Cystatin-B, here from a fish of the Clupeocephala, offers the binder a surface made of its extended N-terminal segment, the edge of its β-sheet and neighbouring loops. An 85-residue minibinder covers this surface with its strands and helices.

Target sequence: MASRTMCGGPTEAKEATDEVHEICQSVKVHAEKKAGKTYDVFTAKSFKTQVVAGTNYFIKVHVGGDEYLHLRVFKKLPCHGGELELSDMQHPKTQADLIELF

Starting binder: DEELRRAIEAYLERFAEELIRIANEYFREGGESMSLLAMMLLEFAEKNGVELISLTISYARNGNPVYKVTVRSKGVVVELEEEAQ

Backbone model:
Amino acid sequence: MASRTMCGGPTEAKEATDEVHEICQSVKVHAEKKAGKTYDVFTAKSFKTQVVAGTNYFIKVHVGGDEYLHLRVFKKLPCHGGELELSDMQHPKTQADLIELF
Amino acid sequence: DEELRRAIEAYLERFAEELIRIANEYFREGGESMSLLAMMLLEFAEKNGVELISLTISYARNGNPVYKVTVRSKGVVVELEEEAQ
Repeated sequence: MASRTMCGGPTEAKEATDEVHEICQSVKVHAEKKAGKTYDVFTAKSFKTQVVAGTNYFIKVHVGGDEYLHLRVFKKLPCHGGELELSDMQHPKTQADLIELF
Repeated sequence: DEELRRAIEAYLERFAEELIRIANEYFREGGESMSLLAMMLLEFAEKNGVELISLTISYARNGNPVYKVTVRSKGVVVELEEEAQ
């Protein structure tokens, strides 16, 4: 494998958009299953994206107090139905934890 | 053969740059759909015999998009990261 970087340094996540809020709500129940508890607060804050025959969304979600989750949600291509899948989750996280791809 | 591998790598680097241009132009023209962008990029790669493994979008502190692209062809893999305006 050959690798070339045109820019260096850390990158930032973007603030949650309306689409990201919708994605977040659509996977809430699956996230609660993986966490083993329910959340009264479940608010997307920020995200990064990755196109991989579909799109991975890496989303920072606030769940109350100083507790956050990082979700990986895969959105299928429209030609494959456009379904959403919560494929992985990291918890607990803090506000200061950076979104990294996982 | 090393010479062949380097030629494929050079081609794939140029191809990755073109994918970045397509993605950046899409956003510059007001595009907002990640689903449409994904279809455009994957279709472009497929038509040219290149496998788009991933394209990751994040941001520099100044707000400029940063693209990290991984592509493969003929067993050779190239990864390129570029900040665009």

The structures are models and nothing is measured, so every effect on binding is a prediction. Swaps are always in the binder, and each mutant is built on the running best and compared with it.

## Positions 35 and 79

How do S35D and E79K change affinity for the target? They probably raise it, and both enter the running best. On the second helix, S35 touches only target P78; aspartate keeps that contact and adds a salt bridge to target K75. On the third strand, K79 gives up the glutamate's hydrogen bonds to target S3 and R4. The new charge pair is the likelier source of the gain.

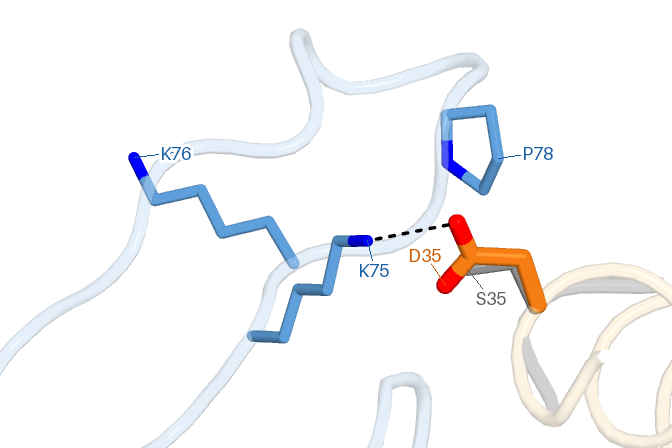
S35D is shown with target K75, K76 and P78, the old side chain in gray, the new in orange and target residues in blue. Only one of the repeated predictions is pictured each time, with dashes for its possible hydrogen bonds; some don't hold up in repeat predictions, and the text doesn't count them.

## Positions 70 and 81

If we introduce T70R and E81D, should we expect the binder to improve? Yes, improvement is expected, and both are kept. Position 70, on the second strand, has no lasting target contact either way. On the third strand, D81 loses the glutamate's backbone hydrogen bonds to target R4 and M6 and only grazes C7. These contacts do not explain the gain.

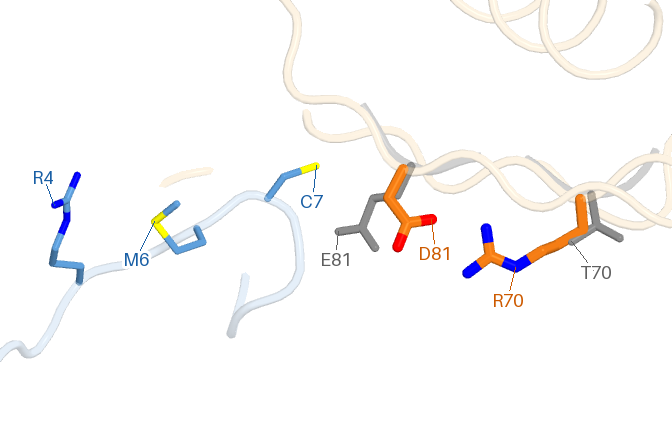
E81D and T70R are shown with target R4, M6 and C7.

## Positions 57 and 83

Are I57T and E83D positive, negative or null for affinity? Strongly negative, most likely, so neither is kept. On the first strand, T57 retains the backbone hydrogen bond to target T49, while D83 loses a faint touch on target C7. The binder shifts, gaining contacts at target M6 and C7 but losing others at V51, T11 and E12. Perhaps the larger, nonpolar isoleucine helps hold its strand in place.

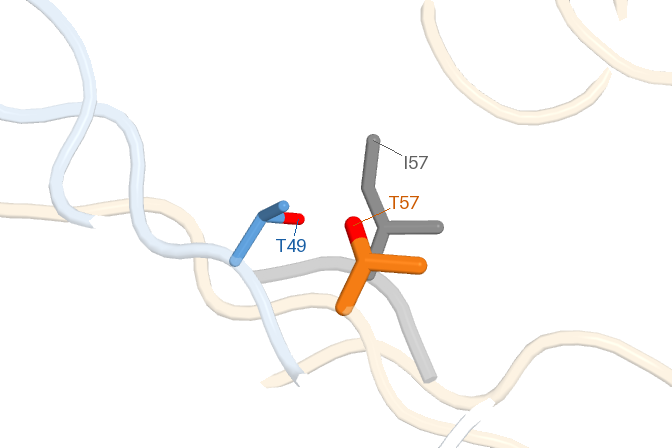
I57T is shown with target T49.

## Positions 42 and 59

How do L42F and Y59F change affinity? They probably lower it sharply, and the running best stays. L42, on the second helix, nestles among target V51, A53 and L77. Y59, on the first strand, bonds to the backbone of target E12 and lies against K14. The mutant has no reliable modelled placement, so either the added bulk or the missing hydroxyl could be responsible.

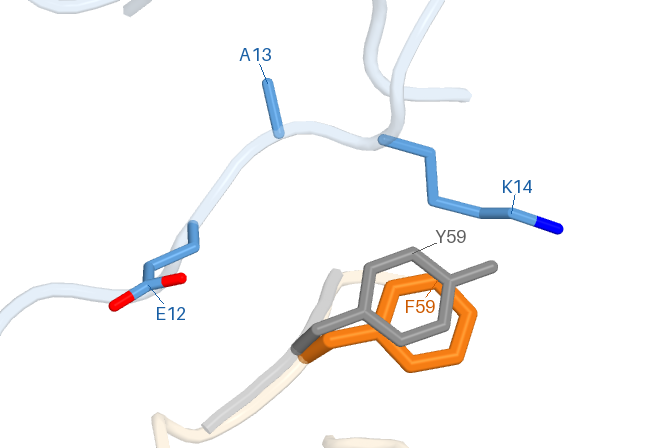
Y59F is shown with target E12, A13 and K14.

## Positions 32 and 82

Should we expect E32N and E82V to improve the binder? No, expect no meaningful change; neither is adopted. Loop position 32 skims target E19 before and after. On the third strand, E82 grazes target C7, and valine grazes R4 as well. Such marginal contacts plausibly make these charges dispensable here.

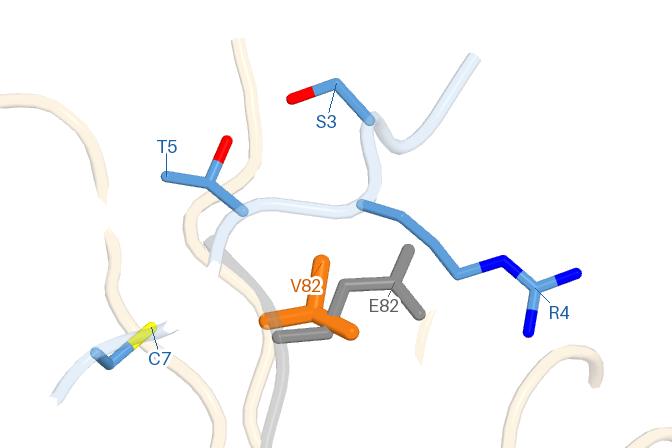
E82V is shown with target S3, R4, T5 and C7.

## Positions 39 and 42

Would you rate M39Y with L42F positive, negative or null? Negative, most likely, and both are dropped. On the second helix, M39 rests against target P78, whereas tyrosine only brushes L77. F42 keeps target A53 and reaches V52, but loses V51 and L77. Rigid rings seem to fit this nonpolar patch less well than flexible aliphatic chains.

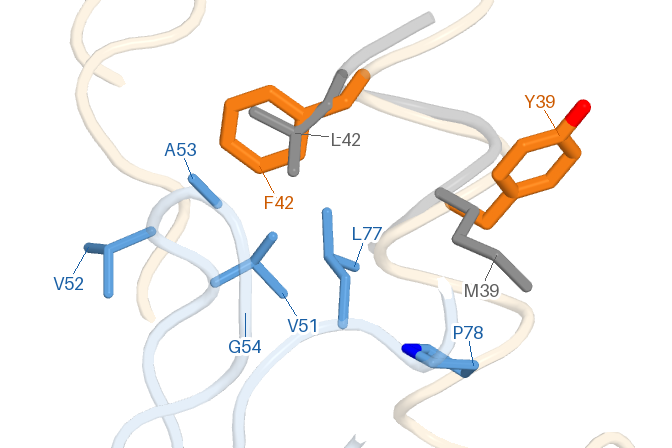
L42F and M39Y are shown with target V51, V52, A53, L77 and P78.

## Positions 39 and 41

What do M39G and L41F do to affinity? They probably lower it greatly, and are discarded. The model cannot place this mutant with confidence. Glycine removes the side chain that meets target P78 and tends to destabilize helices, while phenylalanine enlarges a residue that just reaches target V51. Either could unsettle the second helix.

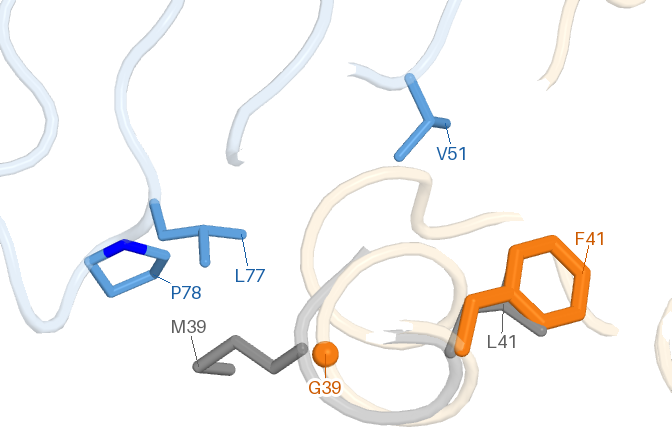
M39G and L41F are shown with target V51, L77 and P78.

## Positions 59 and 82

If we introduce Y59I and E82S, should binding improve? No, expect a steep decline, with no dependable bound structure; the running best stands. Since position 82 accepts valine and only grazes target C7, suspicion falls on 59. Isoleucine lacks the tyrosine ring and hydroxyl that may suit the surface at target E12 and K14.

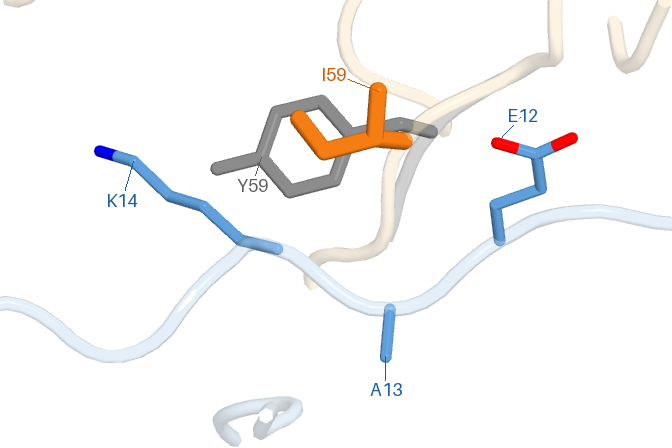
Y59I is shown with target E12, A13 and K14.

## Positions 78 and 79

Do V78F and K79E rate as positive, negative or null? Positive, most likely, and both join the running best. Neither V78 nor K79 holds steady contact with the target. F78 now lies against target A2 and S3, and the restored E79 forms backbone hydrogen bonds to A2 and R4. Binder E13 also gains a salt bridge to R4. Together the swaps appear to secure the target's N-terminus along the third strand.

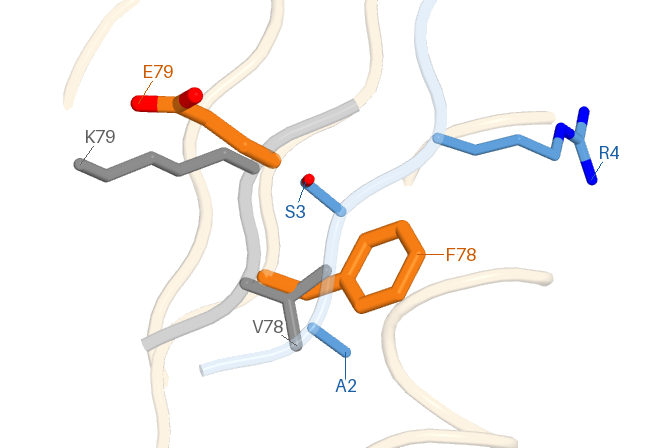
K79E and V78F are shown with target A2, S3 and R4.

## Positions 42 and 78

How do L42F and F78I affect affinity? They probably lower it, so neither stays. F42 keeps target A53 and L77 but loses V51, which also trades binder A38 for L41 as a partner. I78 reaches target A2 but not S3. Added bulk at 42 and reduced surface at 78 may both cost something.

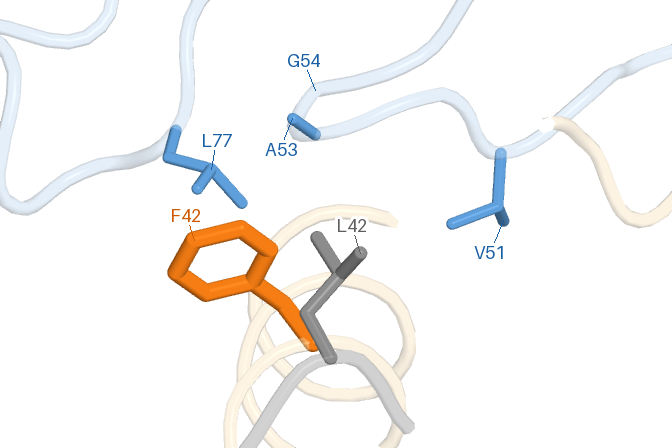
L42F is shown with target V51, A53, G54 and L77.

## Positions 35 and 56

Would D35S and T56A improve the binder? No, a decline is expected, and both are set aside. Serine keeps target P78 but gives up the salt bridge to K75. On the first strand, alanine still touches target Q50 but lacks threonine's hydroxyl to hydrogen-bond with it, and no longer reaches L101. Both polar losses could contribute.

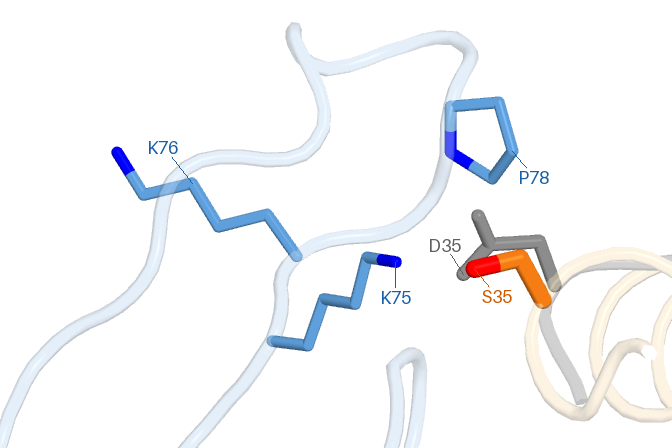
D35S is shown with target K75, K76 and P78.

## Positions 32 and 34

Are E32R and M34L positive, negative or null? Very negative, most likely; the running best is unchanged. R32 loses a faint contact with target E19. On the second helix, M34 spans target T49, T55 and Y57, while branched leucine misses T55, and binder L42 slips off target V51. Methionine's reach may matter, though arginine's share is unknown.

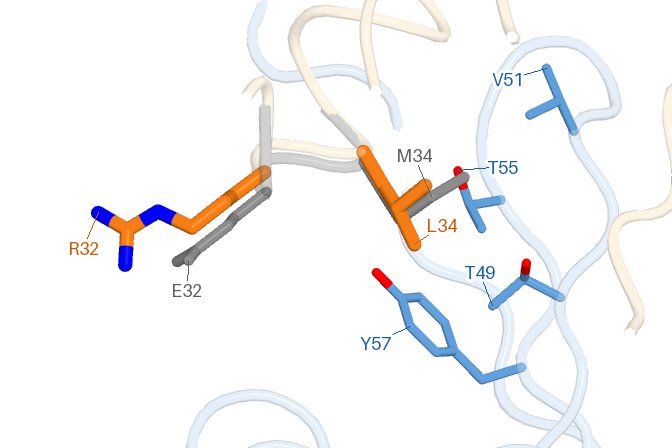
M34L and E32R are shown with target T49, V51, T55 and Y57.

## Positions 35 and 55

How do D35S and L55I change affinity? They probably cut it severely, and are not retained. The bridge to target K75 disappears again. On the first strand, I55 keeps the backbone bond to target V51 and adds side-chain contact, yet binder M34 loses target T55, and contacts with target R4 and T5 also go. Isoleucine's branching near the backbone may disturb the fit.

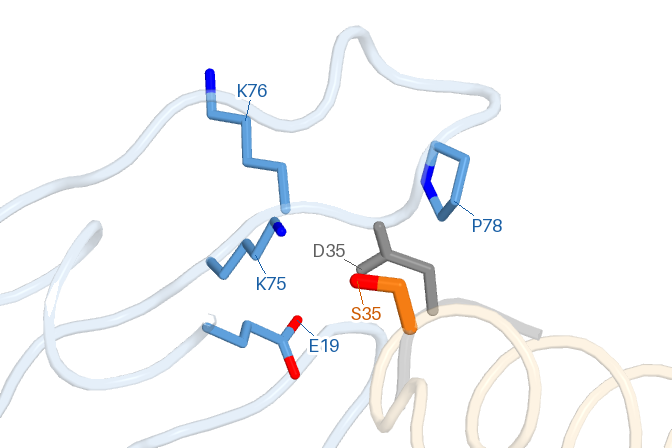
D35S is shown with target E19, K75, K76 and P78.

## Positions 9 and 55

If we introduce E9M and L55R, should we expect improvement? No, expect a large decline, so both are left behind. E9, on the first helix, touches target A2, and L55 pairs with the backbone of target V51. No trustworthy complex emerges for the mutant. A long, charged arginine may be ill suited beside nonpolar V51, although E9M could contribute.

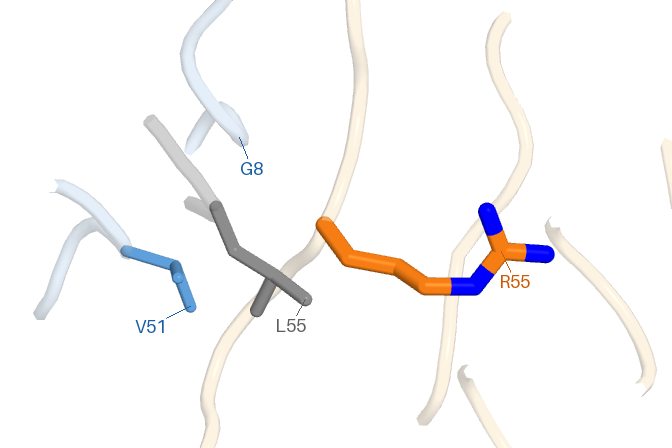
L55R is shown with target G8 and V51.

## Positions 61 and 78

How would you rate R61E with F78I? Negative, most likely, and neither is carried forward. In a binder loop, R61 forms a salt bridge with target E12; glutamate puts like charges together instead. I78 loses the ring's contacts with target A2 and S3, and the third strand sheds others at S3, R4 and M6. Repulsion and a looser strand are both plausible causes.

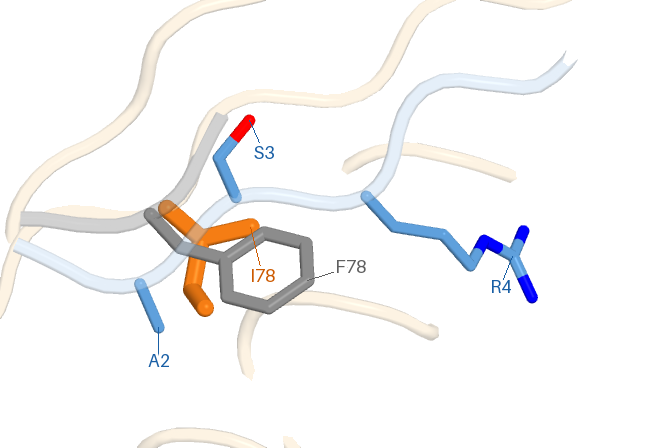
F78I is shown with target A2, S3 and R4.

## Positions 55 and 82

How do L55H and E82I change affinity? They probably lower it drastically, and the running best holds. The mutant's position on the target is uncertain. Histidine brings a polar ring to the strand pairing at target V51, and isoleucine cannot make the salt bridge that E82 now forms with target R4. Their effects cannot be separated.

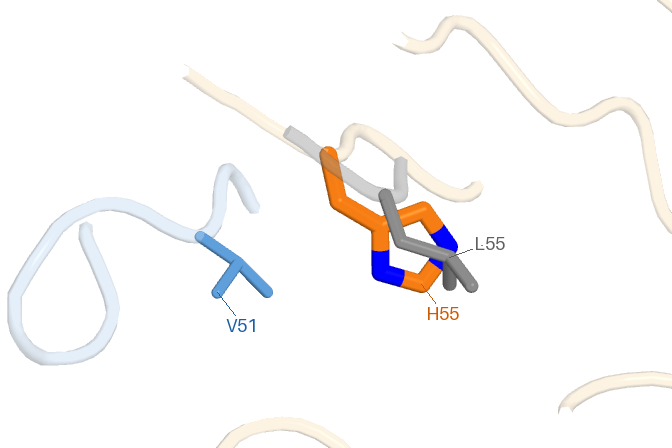
L55H is shown with target V51.

## Positions 42 and 78 again

Should L42Y and F78W improve the binder? No, expect a decline; neither is kept. Y42 retains target A53 but loses V51 and L77, suggesting again that a ring fits poorly. W78 extends its contacts from target A2 and S3 to R4, but binder L80 and E82 lose theirs with that arginine.

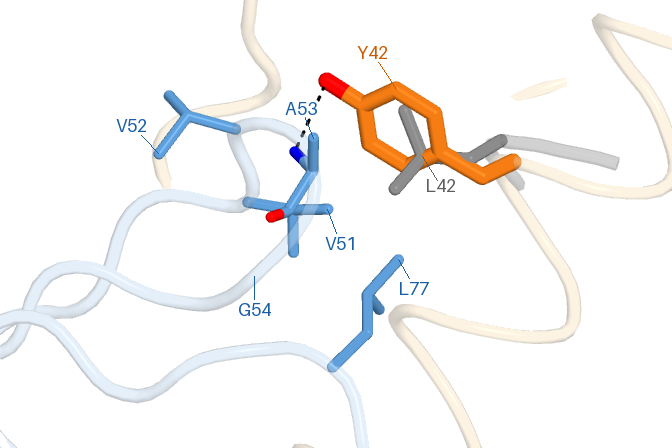
L42Y is shown with target V51, V52, A53, G54 and L77.

## What the target wants

The best design carries S35D, T70R, V78F and E81D, with E79 restored. It is predicted to bind far better than the start, in a confidently modelled complex where D81 has backbone bonds to target R4 and M6.

Final binder: DEELRRAIEAYLERFAEELIRIANEYFREGGESMDLLAMMLLEFAEKNGVELISLTISYARNGNPVYKVRVRSKGVVFELDEEAQ

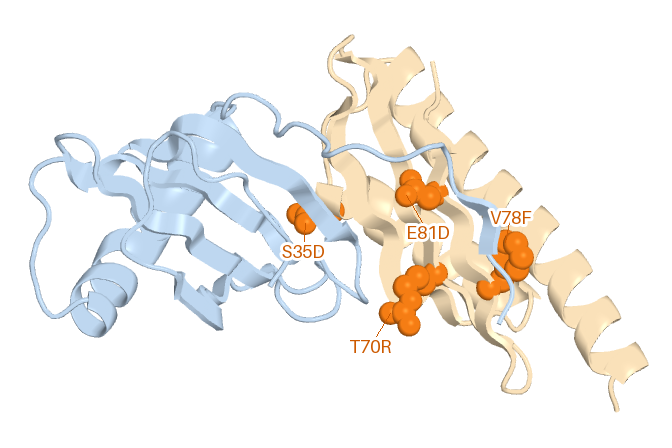
The whole final complex shows the target in pale blue, the binder in pale orange and side chains changed from the start as orange spheres.

The predictions favor backbone pairing along binder L55, I57 and Y59 with target V51, T49 and E12, and along E79 and D81 with the target's N-terminus. They favor leucine at 55, threonine at 56 for target Q50, isoleucine at 57, tyrosine at 59 and phenylalanine at 78 over target A2 and S3.

On the second helix, they favor flexible nonpolar chains: M34 against target T49, T55 and Y57, M39 against P78, and L42 among V51, A53 and L77. Complementary charges surround these, with binder D35 meeting target K75, binder R61 meeting target E12, and binder E13, E17 and E82 meeting target R4.

The models argue against rings at 42, tyrosine or glycine at 39, an acid at 61, and the replacements tried at 55 and 59. Because swaps come in pairs, each single-position preference remains an inference.